# Side-chain replacements in a nanobody against a putative nitroreductase

The target is a putative NAD(P)H nitroreductase from Rhodospirillaceae.

Target sequence: MTTLVERLQRRESTSAKHLTDPGPTDDELAEVLRAAVAVPEHGAIRPWRFLVLREPGQRRLSEVFVADLLSQNPDAPEEEIAKRREGPVRAPLLLVVAASPRVHPKVPEVEQVVSAGLCAYVIQACFHDMGYGAVWVTGKPAYSDRVKAALGLEPADHIVGFVHVGTRGPEAGARPKTRPDPDGFVTEWTGADG

Starting nanobody: EVQLLESGGGEVQPGGSLRLSCAASGFTISNYVMSWYRQAPGKQREWVSTIMVRGRTWYAESVKGRFTISRDNAKNTLYLQMSSLRAEDTAVYYCAKDPFGYDDDEPSLDATYYWGQGTLVTVKP

The predicted pose of the binder on its target:
């Protein structure tokens, strides 16, 4: 019997080049999203937003990504344009996870963004535990006002990430990942010098 | 031990057609992004076409509508069907295992191209 601790230690990303058909069913997605909205948050703000993209939405987002690239680099090489256009369509399911923060007297914006980030992690972990592959990426499109506007988001909203989900291809996981040792990141704090 | 071997090049009249082949060994072609590039004498290598793992294809504007990239997964072979050939298509054509799709959270020693030796296509004036 595998414990939750062991399952979380084993969670890993699956590179988008190794994600293939089929994607999760609508019922599986609904189940995962129920888990995602159970993450801790303060003030019942519920700052997370989820956009579910399949065809044709993924193709429309591809053209938005290209327009964004060309607005920043009009001389972008044709190969770079083609590869940017491929970005949103690399897997059969794309989830955009965003935070729509509110000004709140007791809950700073950073805590609201963290809660949406927990959603992105839970989504990725749940699909991995179900046998799918998933990867959470950002890149320049995540910070673009053009991309946000196309997705119906405001400039003050944060795209936490693009989560690609699909069936793991035969070579997924062929290169095992090494986890960092937590000891280099841990300090026992005993107070200030007295 | 990744190997890519191009063939099918040759001399052709303007408006003619050729099909290039790229036999792959040491890896399964359908699991990777594959590309064609070309290099005319004295010029830099330029991108021609790419086929993605899920089968979507992309083309440089100079060849769109005239060239078709495809693959035969059973033969582990990539193809480039060229038609309506022009003098400016004269080049050595290279097949490549393309590292596209590298993810930020994956350390990647596979972030490099693997190239074939090339096959010459000459379109007569």
């Amino acid at each position: 019997m595998t414990t939750l601790v062991e399952r979380l230690q084993r969670r890993e990303s699956t590179s988008a080049k190794h994600l293939t058909d089929p994607g999760p069913t609508d019922d599986e997605l609904a189940e995962v999203l129920r888990a995602a909205v159970a993450v801790p948050e303060h003030g019942a703000i519920r700052p997370w937003r989820f956009l579910v993209l399949r065809e044709p939405g993924q193709r429309r987002l591809s053209e938005v990504f290209v327009a964004d690239l060309l607005s920043q680099n009009p001389d972008a090489p044709e190969e770079e344009i083609a590869k940017r256009r491929e970005g949103p369509v690399r897997a059969p399911l794309l989830l955009v996870v965003a935070a729509s923060p509110r000004v709140h007297p007791k809950v700073p914006e950073v805590e609201q963004v963290v809660s949406a980030g927990l959603c992105a992690y839970v989504i990725q972990a749940c699909f991995h535990d179900m046998g799918y592959g998933a990867v959470w990426v950002t890149g320049k499109p995540a910070y673009s006002d053009r991309v946000k506007a196309a997705l119906g988001l405001e400039p003050a909203d944060h795209i936490v990430g693009f989560v690609h989900v699909g069936t793991r291809g035969p070579e997924a996981g062929a290169r095992p990942k090494t986890r960092p040792d937590p000891d280099g990141f841990v300090t026992e704090w005993t107070g200030a010098d007295g | 031990e990744v190997q890519l071997l191009e063939s099918g090049g040759g001399e052709v009249q303007p408006g003619g057609s050729l099909r290039l082949s790229c036999a792959a060994s040491g890896f399964t072609i359908s699991n990777y992004v594959m590309s064609w590039y070309r290099q005319a004498p004295g010029k830099q290598r330029e991108w021609v076409s790419t086929i993605m793992v899920r089968g979507r294809t992309w083309y440089a504007e100079s060849v769109k509508g005239r060239f078709t990239i495809s693959r035969d997964n059973a033969k582990n072979t990539l193809y480039l069907q060229m038609s309506s050939l022009r003098a400016e298509d004269t080049a050595v054509y290279y097949c490549a295992k393309d590292p596209f799709g590298y993810d930020d959270d994956e350390p990647s020693l596979d972030a490099t191209y693997y190239w074939g030796q090339g096959t010459l296509v000459t379109v007569k004036p």

All structures and binding outcomes here are computed predictions, untested by experiment.

## 1. Mutant M52N

Met52, in the binder's CDR2, rests against target Glu86. Replacing it with asparagine is predicted to be very harmful, and the starting design remains the running best. No reliable binding arrangement emerges. Methionine's longer, nonpolar chain may cover the glutamate's methylene groups better than a short amide can.

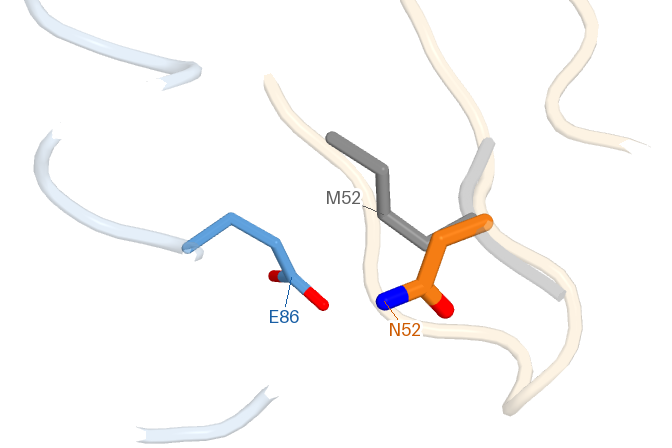
M52N laid onto the earlier pose beside target Glu86, with the old side chain gray, the new one orange and the target blue. Here and below, any dashes link polar atoms that lie close in one sampled model; the text goes by what most predictions agree on, which may be fewer bonds.

## 2. Mutant W58H, G101Q

In CDR2, Trp58 lies against target Ala82, Arg85 and Glu86, hydrogen-bonding to the last; in CDR3, the Gly101 backbone hydrogen-bonds to target Ser15. The mutant ranks higher and becomes the running best.

His58 keeps the Ala82 contact and Glu86 bond, while Gln101 grazes target Lys83. The binder shifts, setting its Tyr102 against target Arg90 and letting its Asp104 pair with that arginine and touch target Val137. The salt bridge from binder Asp98 to Lys83 is among the losses. Reseating CDR3 may explain the gain, though neither replacement can be credited alone.

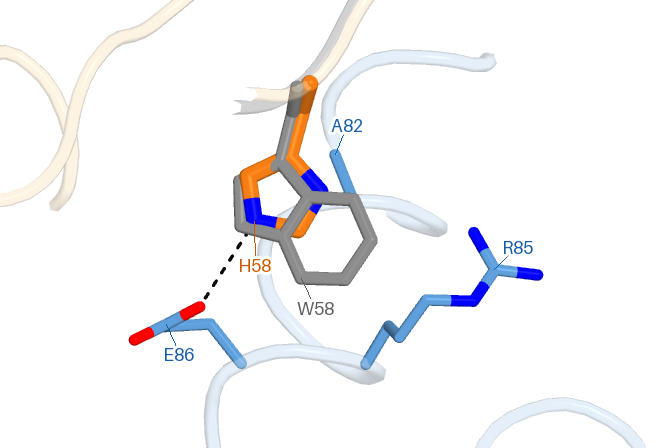
W58H with target Ala82, Arg85 and Glu86.

## 3. Mutant P107D

Pro107, in CDR3, has no lasting contact with the target. With aspartate here, the modelled interaction gets stronger, and the replacement is carried forward. Asp107 makes no stable contact either, so the contacts do not explain the improvement.

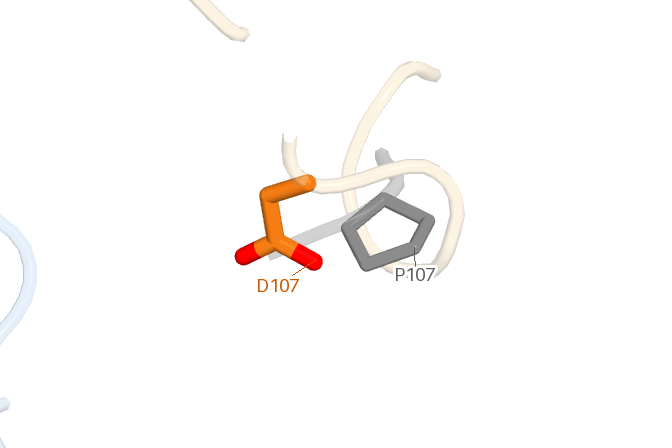
P107D, with no target residue near enough to draw.

## 4. Mutant R54W, Y102D

Binder Arg54 forms a salt bridge with target Asp21, hydrogen-bonds to the target's Val89 backbone and touches its Thr20, Ala91 and Pro92. Binder Tyr102 sits against target Ala16, Lys17, Glu86 and Arg90. This mutant is predicted to bind far worse and is dropped. It cannot be placed with confidence. Tryptophan cannot reproduce the charge pair, and aspartate lacks tyrosine's broad ring; either loss could be responsible.

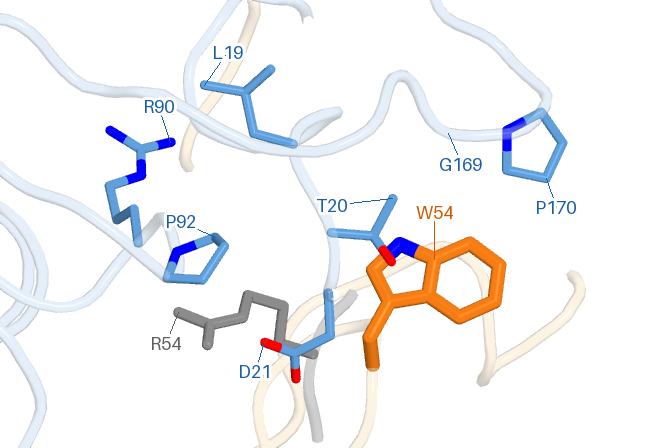
R54W among target residues including Thr20, Asp21 and Pro92.

## 5. Mutant F100I, D104T

In CDR3, Phe100 leans on target Lys83 and Glu86, and its backbone hydrogen-bonds to target Lys17. Binder Asp104 pairs with target Arg90 and contacts target Val137. The predicted effect is strongly negative, so neither replacement is kept. The binder's position becomes uncertain, perhaps because the branched side chains supply neither an aromatic face nor a negative charge.

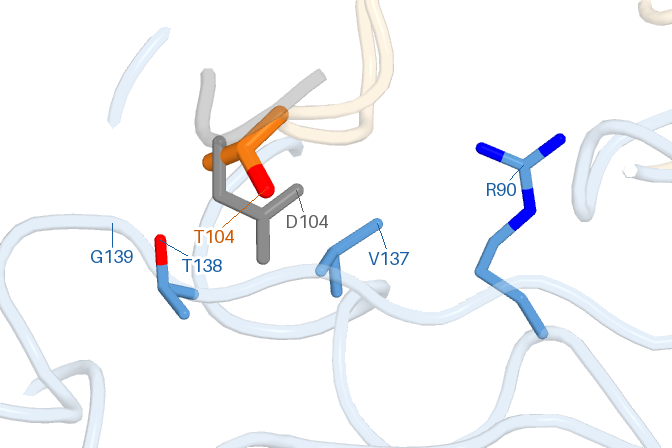
D104T with target Arg90, Val137, Thr138 and Gly139.

## 6. Mutant F100R

Here binder Phe100, which covers target Lys83 and Glu86, changes alone. The mutant ranks far lower than the running best and yields no convincing complex. Although arginine could in principle pair with Glu86, it also brings positive charge near Lys83. The site probably prefers a ring across the nonpolar stems of those side chains.

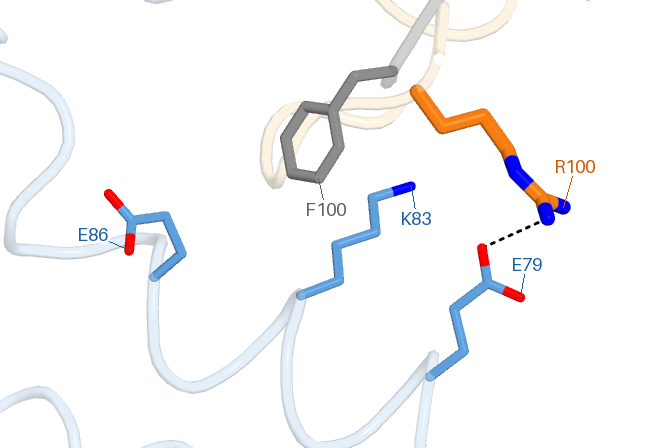
F100R with target Glu79, Lys83 and Glu86.

## 7. Mutant M52Y, R54D, D104Q

Binder Met52 touches target Glu86, while binder Arg54 and Asp104 form salt bridges with target Asp21 and Arg90, respectively. The combination is predicted to be very harmful and is set aside. Without a dependable pose, the cause can only be inferred: Asp54 would face another acid, Gln104 is uncharged, and Tyr52 may be too bulky.

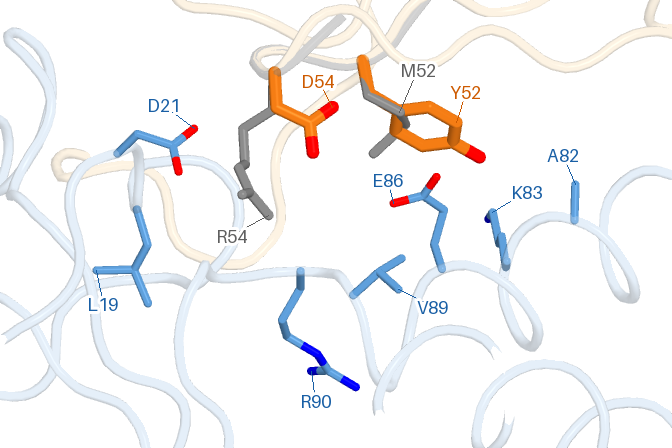
R54D and M52Y laid onto the earlier pose, near target residues including Asp21, Glu86 and Val89.

## 8. Mutant M52H, Y102E

Binder Met52 and Tyr102 both contact target Glu86, and the tyrosine also meets target Ala16, Lys17 and Arg90. The modelled interaction gets much weaker, leaving the running best unchanged. No trustworthy placement is found. Both new side chains are more polar and may pack poorly around Glu86, which could also repel the incoming glutamate.

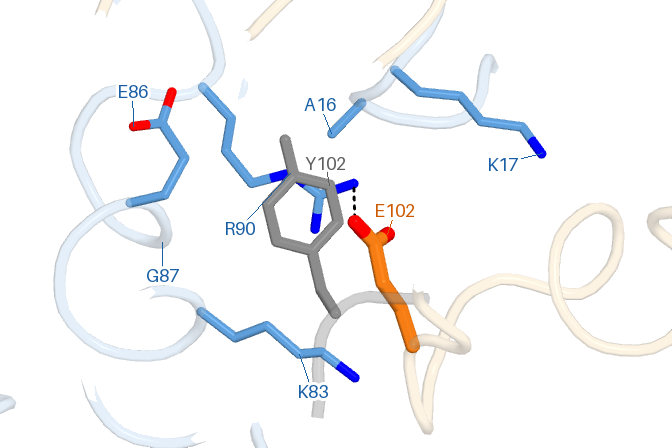
Y102E among target residues including Ala16, Lys17, Glu86 and Arg90.

## 9. Mutant N31F, M52N, R56S

Asn31, in CDR1, touches target Pro170 and hydrogen-bonds to target Glu171. In CDR2, Met52 contacts target Glu86, while Arg56 forms a salt bridge with it and hydrogen-bonds to the target's Val89 backbone. The mutant ranks far lower and is discarded.

Phe31 keeps the packing without the hydrogen bond, Asn52 touches and hydrogen-bonds to Glu86, and Ser56 makes no persistent contact. Losing the arginine's reach and charge is a plausible cost, although M52N alone already ranks far lower.

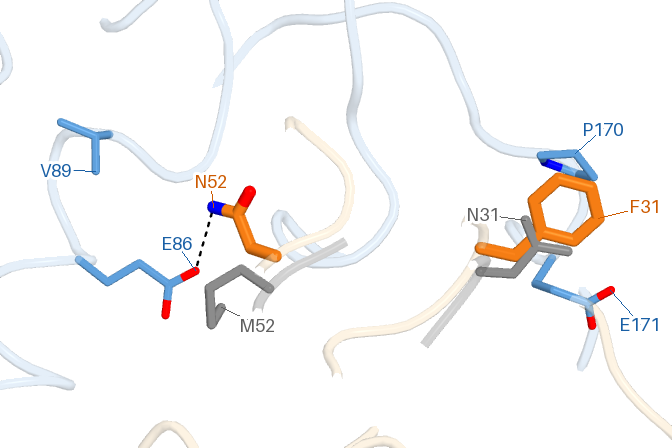
N31F and M52N with target Glu86, Val89, Pro170 and Glu171.

## 10. Mutant R56I, Q101E

Binder Arg56 engages target Glu86 and Val89, whereas binder Gln101 only brushes target Lys83. Predicted binding is far worse, and the running best stands. The complex has no well-defined pose. Isoleucine cannot supply arginine's salt bridge or side-chain hydrogen bond, a likely cost, though the added acid may contribute.

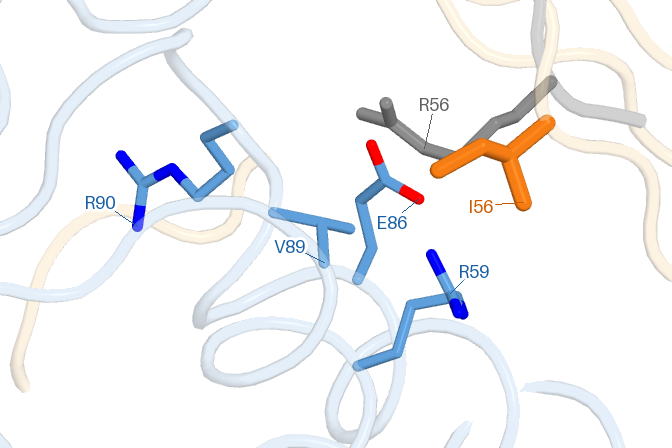
R56I with target Arg59, Glu86, Val89 and Arg90.

## 11. Mutant R56A, F100R, D103Y

Binder Arg56 pairs with target Glu86, binder Phe100 covers target Lys83 and Glu86, and binder Asp103 pairs with target Arg84. The predicted effect is strongly negative, and nothing is carried forward. No reliable complex results. F100R alone could account for this, so the cost of removing the salt bridges cannot be separated.

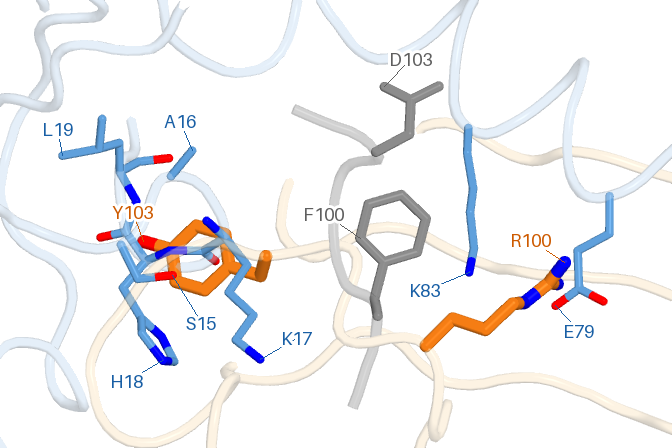
D103Y and F100R laid onto the earlier pose, near target residues including Ser15, Lys17 and Lys83.

## 12. Mutant Y32F, D103E, S108D

Tyr32, in CDR1, touches and hydrogen-bonds to target Glu171. In CDR3, Asp103 pairs with target Arg84, and Ser108 has no regular partner. Together the replacements are predicted to be helpful, giving a new running best.

Phe32 retains the packing but loses the hydrogen bond. Glu103 preserves the Arg84 bridge despite lying near target Glu80. Asp108 gains a salt bridge to target Lys17, and binder Asp105 gains a hydrogen bond to target Ser15. These additions may outweigh the lost bond, but no replacement is tested separately.

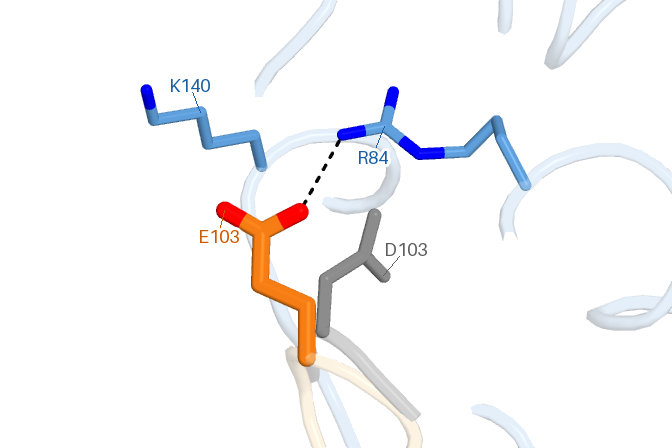
D103E with target Arg84 and Lys140.

## 13. Mutant Y102Q, D104F, Y113W

Binder Tyr102 and Asp104 both engage target Arg90, through packing and charge respectively, while Tyr113, also in CDR3, hydrogen-bonds to target Glu79. The modelled interaction gets much weaker, and the mutant is dropped.

In a shifted pose, Gln102 and Trp113 make only glancing contacts. Phe104 settles against target Trp136 and Thr138, but the binder loses its bonds to target Arg84 and Ser15. The new packing apparently fails to compensate for displacing CDR3.

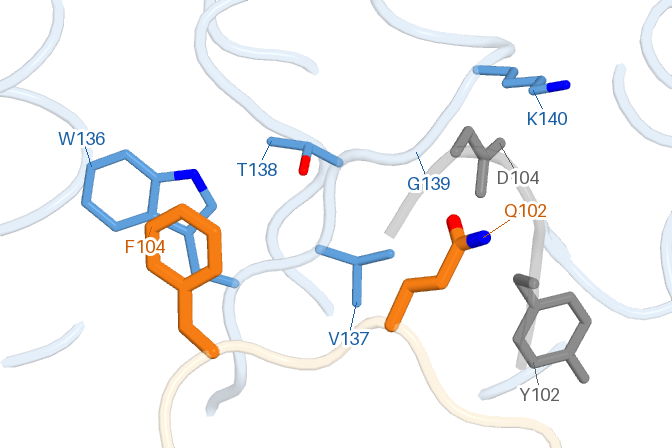
Y102Q and D104F beside target Trp136 through Lys140, with the old binder laid onto the new pose.

## 14. Mutant Y102D, D107V

Binder Tyr102 nestles among target Ala16, Lys17, Glu86 and Arg90; binder Asp107 now just reaches target Lys177. This pair ranks far lower and is not retained. The binder moves, leaving Asp102 near the like-charged target Glu80 and Val107 without a steady partner. Salt bridges to target Arg84 and Arg90 disappear, suggesting that the tyrosine helps position the neighbouring binder acids.

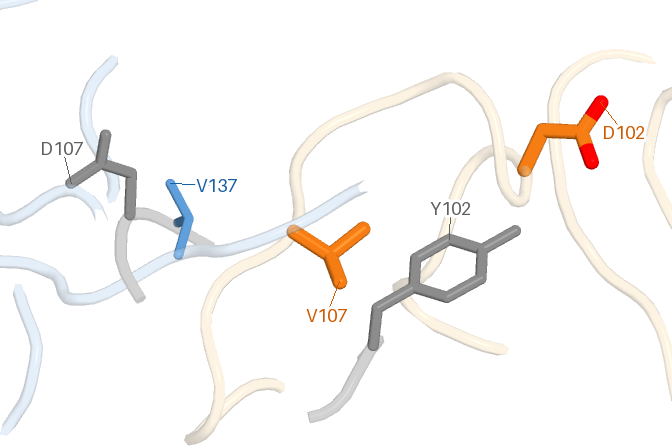
Y102D and D107V with target Val137, the old binder laid onto the new pose.

## 15. Mutant V53W, Q101Y

Val53 in CDR2 and Gln101 in CDR3 lightly touch target Lys17 and Lys83, respectively. The mutant is predicted to bind far worse than the running best. Trp53 lies against target Ala16 and Lys17 and hydrogen-bonds to the Ala16 backbone, while Tyr101 finds no lasting contact. CDR1 loses packing against target Pro170 and Glu171, and binder Pro99 loses its backbone bond to Lys17. The added bulk may disturb these surrounding contacts.

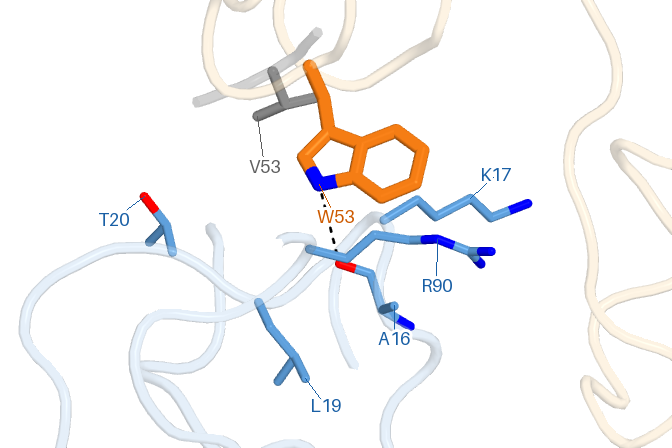
V53W among target residues including Ala16, Lys17 and Arg90.

## What the predictions favor

The overall best is mutant 12, carrying Y32F, W58H, G101Q, D103E, P107D and S108D. It ranks far higher than the start, and its interface is predicted with confidence.

Final nanobody: EVQLLESGGGEVQPGGSLRLSCAASGFTISNFVMSWYRQAPGKQREWVSTIMVRGRTHYAESVKGRFTISRDNAKNTLYLQMSSLRAEDTAVYYCAKDPFQYEDDEDDLDATYYWGQGTLVTVKP

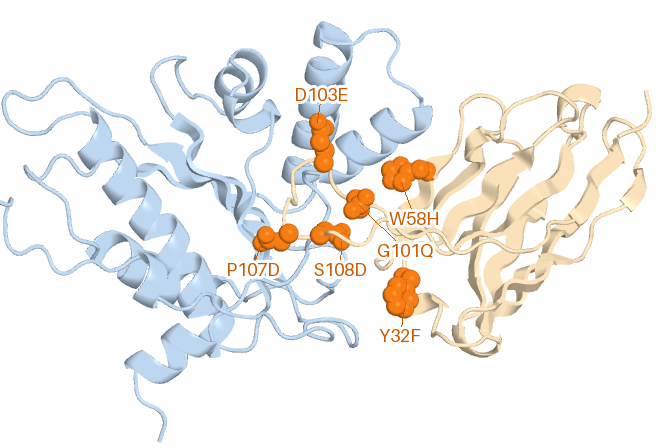
The final complex, with the target pale blue, the binder pale orange and side chains that differ from the start as orange spheres.

The predictions favor a binder that surrounds target Glu86 with nonpolar and aromatic surface, supplied by Met52, Phe100 and Tyr102. Single replacements support the first two, while the evidence for Tyr102 comes from combinations. Histidine at binder position 58 is enough to keep a hydrogen bond to Glu86. Framework Tyr37 and Trp47 contact the same target helix but are never varied.

Around this core, the predictions favor complementary charges: binder Arg54 and Arg56 facing target Asp21 and Glu86, and binder acids at 103, 104 and 108 facing target Arg84, Arg90 and Lys17, respectively. These preferences also rest on combined replacements.

The changes to avoid, on these predictions, are polar side chains at binder position 52, nonaromatic ones at 100 or 102, removal of the paired charges, and large aromatics introduced together at 53 and 101.